Fitting an antibody to the strand and helix of ThiS

A largely polar protein surface poses a chemical problem: its charges and exposed backbone groups already have water as a partner, and a binder must replace the bonds it displaces. This site on ThiS, a thiamine biosynthesis protein from a Chloroflexota bacterium, mixed such groups with a few hydrophobic side chains across strands, loops and a helix.

The target sequence was: MLMKIKVNGKTQSFDQSVSISDLINHIKLSNTSIAIALNGKIIHQNEYHNTKLKNMDSVEIVRPVGGG

The starting antibody Fv was: VH: EVQLVESGGNLVQPGGSLRLSCEVSGFTIKKYRNSWVRQAPGQGLEWLSIISTKGDTHYAESVKDRFTISRPDSKNTLYLQMNSLRAEDTGTYFCARPKPPFSREFDVWGQGTTVTVSS VL: DIQMTQSPSSLSASVGDRVTITCQASQDDGADSNWYQQKPGKAPKLLIYGTEYLETGVSSKFSGSGSGTHFTLTISSLQPEDIATYYCQQNVNNSSSFGGGTKVEIK

The predicted pose of the binder on its target:
Amino acid sequence: MLMKIKVNGKTQSFDQSVSISDLINHIKLSNTSIAIALNGKIIHQNEYHNTKLKNMDSVEIVRPVGGG
Amino acid sequence: EVQLVESGGNLVQPGGSLRLSCEVSGFTIKKYRNSWVRQAPGQGLEWLSIISTKGDTHYAESVKDRFTISRPDSKNTLYLQMNSLRAEDTGTYFCARPKPPFSREFDVWGQGTTVTVSS
Amino acid sequence: DIQMTQSPSSLSASVGDRVTITCQASQDDGADSNWYQQKPGKAPKLLIYGTEYLETGVSSKFSGSGSGTHFTLTISSLQPEDIATYYCQQNVNNSSSFGGGTKVEIK
Repeated sequence: MLMKIKVNGKTQSFDQSVSISDLINHIKLSNTSIAIALNGKIIHQNEYHNTKLKNMDSVEIVRPVGGG
Repeated sequence: EVQLVESGGNLVQPGGSLRLSCEVSGFTIKKYRNSWVRQAPGQGLEWLSIISTKGDTHYAESVKDRFTISRPDSKNTLYLQMNSLRAEDTGTYFCARPKPPFSREFDVWGQGTTVTVSS
Repeated sequence: DIQMTQSPSSLSASVGDRVTITCQASQDDGADSNWYQQKPGKAPKLLIYGTEYLETGVSSKFSGSGSGTHFTLTISSLQPEDIATYYCQQNVNNSSSFGGGTKVEIK
């Protein structure tokens, strides 16, 4: 069974439960300053490793916008 | 270095059997899902089978009940047992690894082994 | 049971052209789409995963987009090394389905 989540409104699918850390690595944001909300709740960086995603979860990822 | 190397492709008569092997290096095969994909001459890719990390197997309808995927614990090798072969089974057979460990895009492929089913 | 209808089945374009290949799923299972390049005599190579993410080591000339049942692969500036057949792919439950392929050639 595929696990399906929304990342910034777009579907991503996985073969198994993944952590927020796993998601970040999968979409290549590991070394990027970001803010994450899981189903509207802010998840702090020290919790990424221990926060498991569930089917139908909604993840919002925001990156700082700057001049470079 | 991660590598997949298929072998065992051969010429076989219709109704015959053949066993393909995929030797794996650079990772532990049972910690990942593994799949077989084939390609008839001049045709597109066709997914055939997958085995999960828990050993659960799934097959495309076209090969269900004729092909068996397996992954013995004592070897770092994936197998495809093909029985009751038909002319339409002719093609190049690839083993492929879904991107580890979370998804099923195939990021590593073998070079393929050629199976010809002809009388 | 998802059928992936890929179009066009072949195309011929000039060097430097922007090329767009489309893939249509027979139903919306909420799946993303992956894209592969296959050169003659070679194994497929993953280009795009999760609809829009570029695989490591793949040129940024390739991009993917789409949602629902409609997905696209774009080559921003076609070059001779891009002559290949391109495949879309989705995963549904415990199976996978590939599109029929698009053969890309240079005029």

Binder residues are marked HC (heavy chain) or LC (light chain) and numbered sequentially along each chain, while unmarked residues belong to the target. All structures and binding effects here were computed and would need confirming by experiment.

At the outset, HC Phe102 lay against Phe14, Gln16, Val18 and Asp22, while HC Arg33 and HC Arg104 formed salt bridges with Asp15. The light chain reached both the strand around Ser13 and the end of the helix around His26. This was the first working design.

With HC proline 100 to arginine, the modelled complex seemed far more loosely bound. The proline had made no steady target contact, and the variant could not be placed with confidence. Proline restricts the backbone, so its removal may have loosened CDR-H3. The swap was dropped.

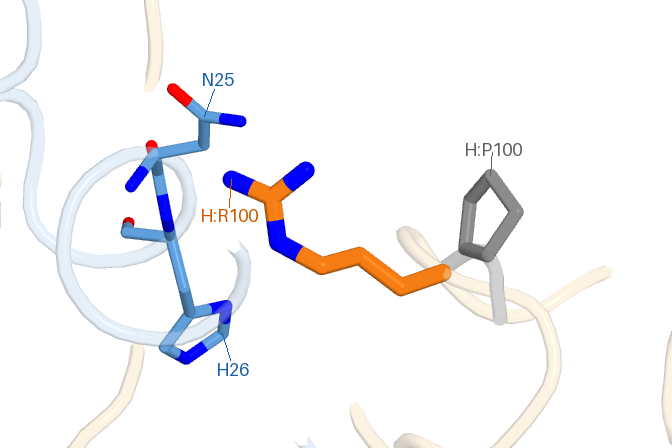
HC proline 100 (gray) to arginine (orange), laid onto the earlier design's pose beside target Asn25 and His26 (blue). Throughout, dashed lines are the polar contacts of just the one model drawn; the text follows the consensus of the predictions, so the two can differ.

In the HC lysine 99 to leucine variant, predicted recognition was far poorer than in the working design. The lysine had no lasting contact and the variant had no reliable pose, so contacts could not explain the loss.

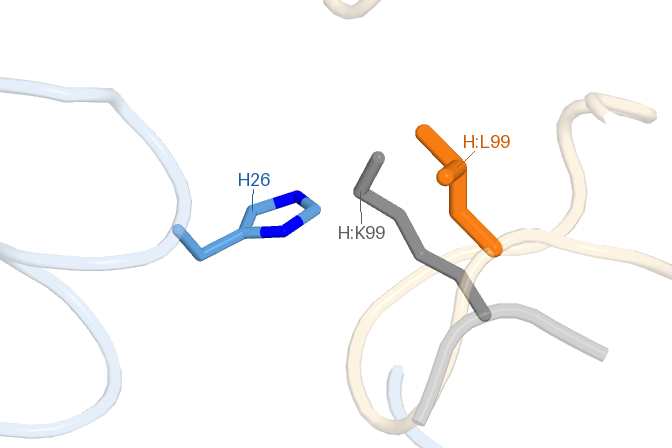
HC lysine 99 to leucine, with target His26.

The binder bearing HC proline 98 to serine and HC proline 100 to arginine was predicted to underperform the working design. Neither proline had steadily touched ThiS, and placement was again uncertain, perhaps reflecting a more flexible loop. The starting sequence stayed.

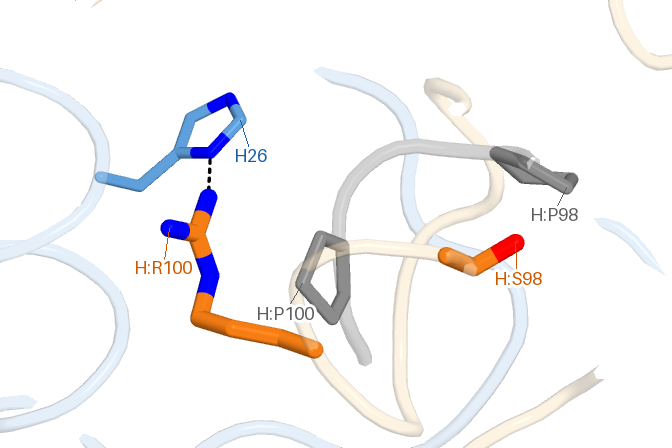
HC proline 98 to serine and HC proline 100 to arginine, with target His26.

With HC proline 100 to arginine and LC aspartate 32 to asparagine, the modelled complex seemed more tightly bound. HC Arg100 lay against Asn25 and His26 and hydrogen-bonded to the Asn25 backbone. In CDR-L1, LC Asn32 kept the aspartate's bond to Ser13, added bonds to the backbone of Thr11 and Ser13, and rested on Gln12. An amide can donate hydrogen bonds as well as accept them, which probably suited this strand. Since the arginine alone had fared badly, the asparagine evidently made the difference, although it was never tested alone. Both entered the working design.

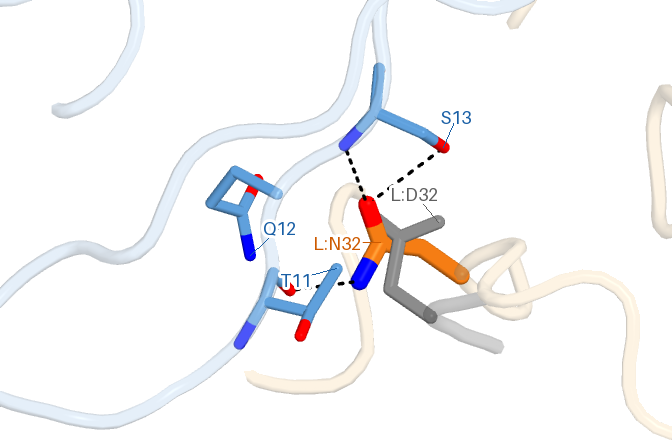
LC aspartate 32 to asparagine, with target Thr11, Gln12 and Ser13.

In the variant with LC alanine 31 to tyrosine and LC leucine 54 to tyrosine, computed recognition was poorer than in the working design. LC Tyr31 turned a glancing contact with Leu2 into packing, and LC Glu55 gained a salt bridge to Lys28, but LC position 54 lost its backbone hydrogen bond to that lysine. Neither swap could be blamed separately, and neither was kept.

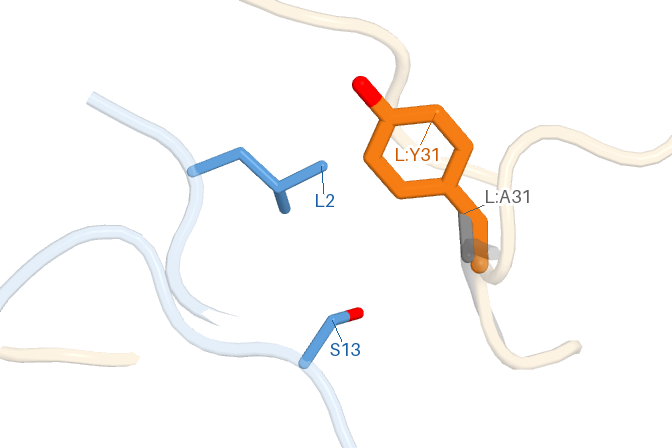
LC alanine 31 to tyrosine, with target Leu2 and Ser13.

The binder bearing LC tyrosine 49 to leucine underperformed the working design in the prediction. This framework position still leaned on His26 but lost its hydrogen bond to that residue's backbone, and LC Asn32 lost a bond to Ser13. Leucine lacks a hydroxyl, and packing alone was apparently insufficient.

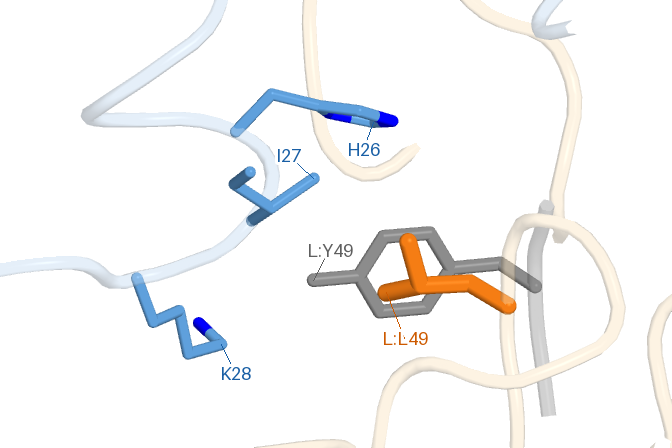
LC tyrosine 49 to leucine, with target His26, Ile27 and Lys28.

With HC lysine 99 to leucine, now made in the updated working design, the modelled complex seemed more tightly bound. Where lysine had no steady contact, leucine only grazed His26. Elsewhere, HC Arg33 gained hydrogen bonds to Gln16 and the Asp15 backbone, and the LC Gly30 backbone bonded to Ser13, while LC Asn32 lost a bond there. The benefit was probably indirect and, given the earlier result, dependent on the surrounding sequence. The leucine was retained.

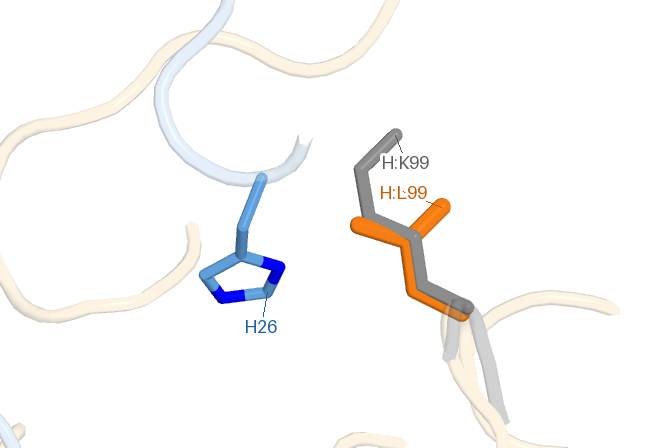
HC lysine 99 to leucine, with target His26.

In the variant with HC arginine 100 to leucine and LC glutamate 55 to valine, predicted recognition was far poorer than in the working design. HC Leu100 still met His26 but lacked the arginine's hydrogen bonds to it and to the Asn25 backbone. LC Val55 gave up the salt bridge to Lys28, and the pose shifted. New packing by HC Ser103 and HC Arg104 apparently could not replace the lost polar bonds.

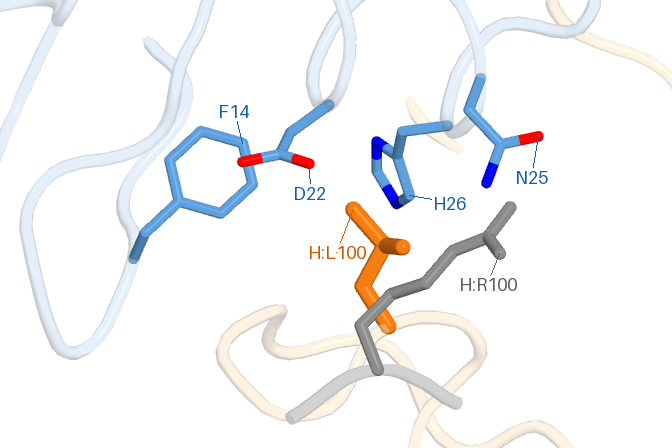
HC arginine 100 to leucine, with target Phe14, Asp22, Asn25 and His26.

The binder bearing HC threonine 53 to lysine and HC phenylalanine 106 to leucine was predicted to outperform the working design. Neither original residue had a steady contact. The longer lysine just reached Gln16 from CDR-H2, while HC Leu106 stayed off the target. HC Arg100 gained packing against Asn25 and LC Tyr53 against Gln12, although HC Arg33 lost contacts with Asp15 and Gln16. These exchanges did not clearly explain the gain. Both swaps were carried forward.

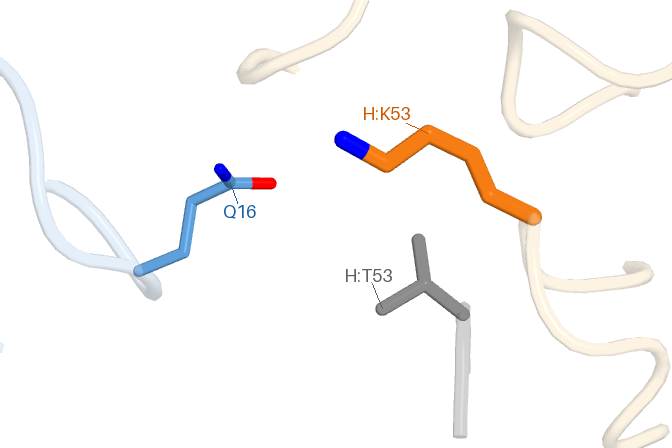
HC threonine 53 to lysine, with target Gln16.

With HC aspartate 107 to alanine and LC leucine 54 to tryptophan, the modelled complex seemed more loosely bound. HC position 107 had no steady contact either way, and the tryptophan in CDR-L2 merely brushed Lys28, as leucine had. HC Arg33 recovered its contacts while HC Arg100 lost its packing against Asn25, leaving no obvious cause. The pair was discarded.

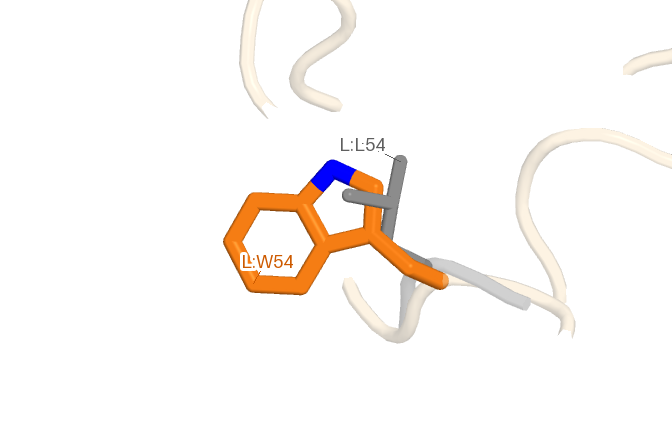
LC leucine 54 to tryptophan, with no target residue close enough to draw.

In the variant with LC serine 33 to valine and LC leucine 54 to tryptophan, computed recognition was far poorer than in the working design. Neither position gained a contact. The heavy chain added some, but LC Gly30 lost its bond to Ser13 and LC Asn32 its packing against Gln12. The added bulk may have disturbed how CDR-L1 met the strand.

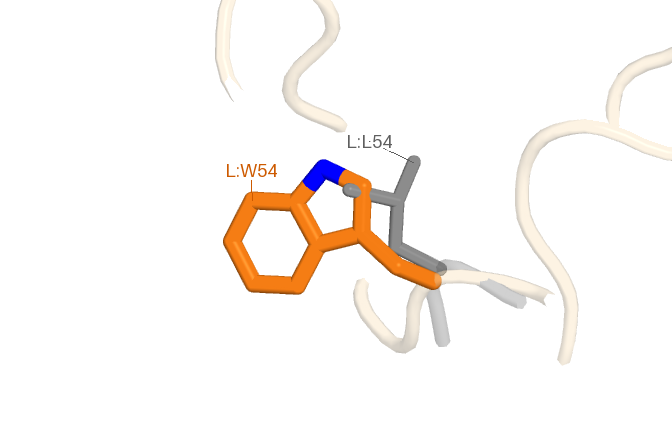
LC leucine 54 to tryptophan, without any target residue in drawing range.

The binder bearing HC serine 103 to tryptophan and LC alanine 31 to serine was predicted to underperform the working design by a wide margin. Where HC Ser103 had skimmed His26, tryptophan hydrogen-bonded to it and packed against both it and Phe14. However, HC Arg100 lost its hold on Asn25 and His26, and LC Ser31 lacked the alanine's faint contacts with Leu2 and Ser13. The large ring may have crowded out the arginine, though this step did not separate the swaps.

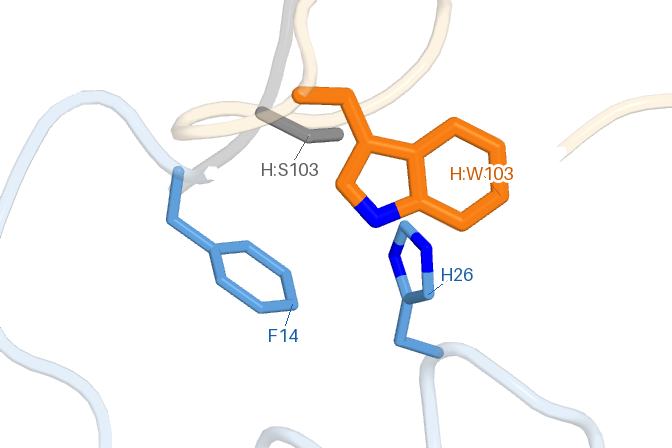
HC serine 103 to tryptophan, with target Phe14 and His26.

With HC phenylalanine 102 to glutamine and LC threonine 56 to tyrosine, the modelled complex seemed far more loosely bound. The phenylalanine had spanned Phe14, Gln16, Val18, Asp22 and His26, and the threonine had hydrogen-bonded to Lys28. No dependable pose emerged. A flexible amide was plausibly a poor substitute for the ring, but either swap could have contributed, and both were dropped.

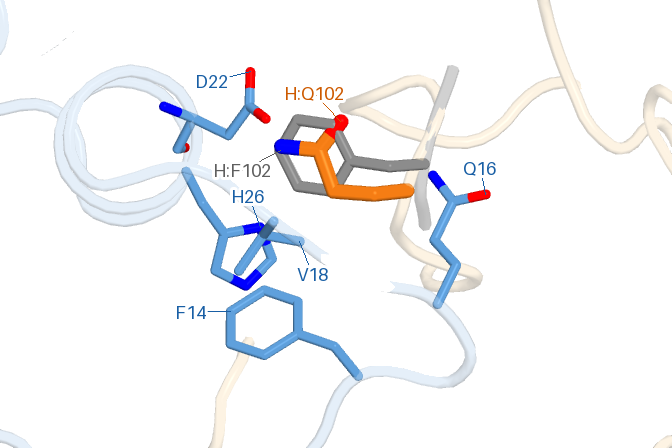
HC phenylalanine 102 to glutamine, with target Phe14, Gln16, Val18, Asp22 and His26.

In the variant with HC serine 52 to asparagine, LC leucine 54 to tryptophan and LC asparagine 94 to valine, predicted recognition was far poorer than in the working design. LC position 54 still only grazed Lys28, and the other two had no steady contact before or after. Contacts elsewhere even increased, so they did not explain the result.

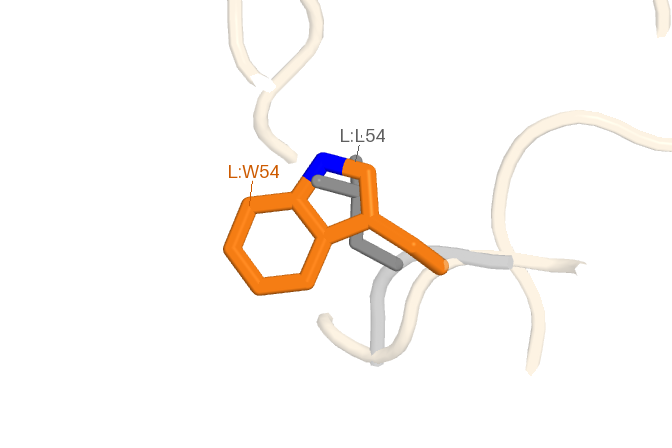
LC leucine 54 to tryptophan, with no target residue near enough to show.

The binder bearing HC lysine 31 to aspartate, LC aspartate 29 to isoleucine and LC glycine 50 to leucine was predicted to outperform the working design. HC position 31 remained off the target, and LC position 29 exchanged light contact with Leu2 and Lys4 for light contact with Thr11. LC Leu50 packed against Gln12, where glycine had offered a backbone hydrogen bond. The pose shifted: HC Lys53 bonded to Gln16, HC Phe102 paired backbone to backbone with Asp15, and HC Arg104 met Ser13, while LC Glu52 lost its salt bridge to Lys10. The new seating may have mattered more than any single swap. All three were kept.

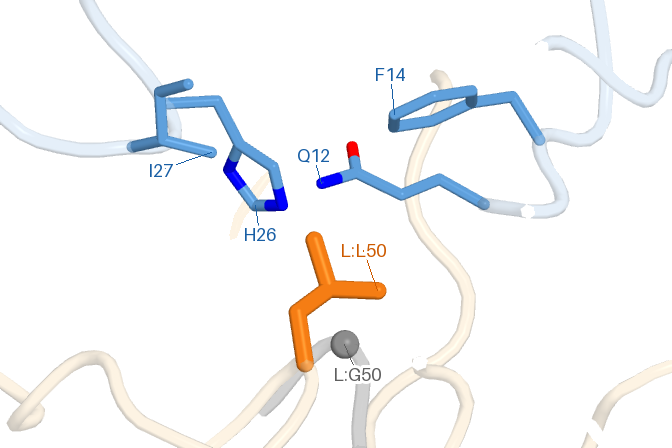
LC glycine 50 to leucine, with target Gln12, Phe14, His26 and Ile27.

That step gave the best design overall, with a confidently modelled interface and far better predicted binding than the start: VH: EVQLVESGGNLVQPGGSLRLSCEVSGFTIKDYRNSWVRQAPGQGLEWLSIISKKGDTHYAESVKDRFTISRPDSKNTLYLQMNSLRAEDTGTYFCARPLRPFSRELDVWGQGTTVTVSS VL: DIQMTQSPSSLSASVGDRVTITCQASQDIGANSNWYQQKPGKAPKLLIYLTEYLETGVSSKFSGSGSGTHFTLTISSLQPEDIATYYCQQNVNNSSSFGGGTKVEIK

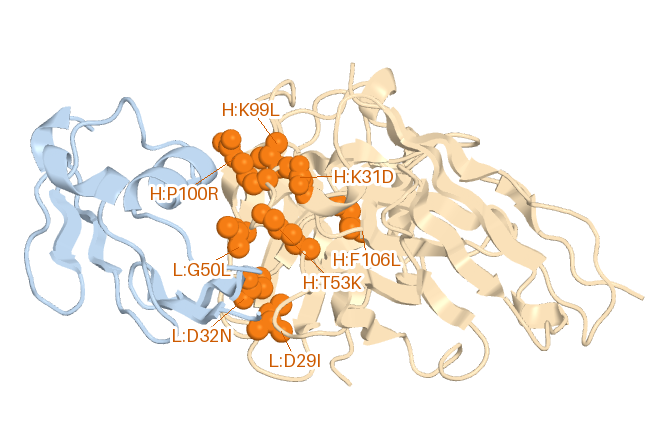
The final complex, with the target pale blue, the binder pale orange and side chains that differ from the start as orange spheres.

The predictions favored an aromatic ring at HC 102 against the patch around Phe14 and Val18, with arginines at HC 33 and HC 104 pairing with Asp15, although those two were never varied. They favored an amide at LC 32 for the strand backbone and, at the helix end, side chains able both to pack and to hydrogen-bond: tyrosine at LC 49 and arginine at HC 100. That arginine and HC Leu99 were favored only in designs that also carried LC Asn32. Leucine at LC 50 and lysine at HC 53 suited Gln12 and Gln16, though each arrived with other swaps.

The predictions disfavored trading polar partners of Asn25, His26 and Lys28 for purely hydrophobic side chains. They also went against every variant with a large aromatic at LC 54 or HC 103, none of which was tested alone.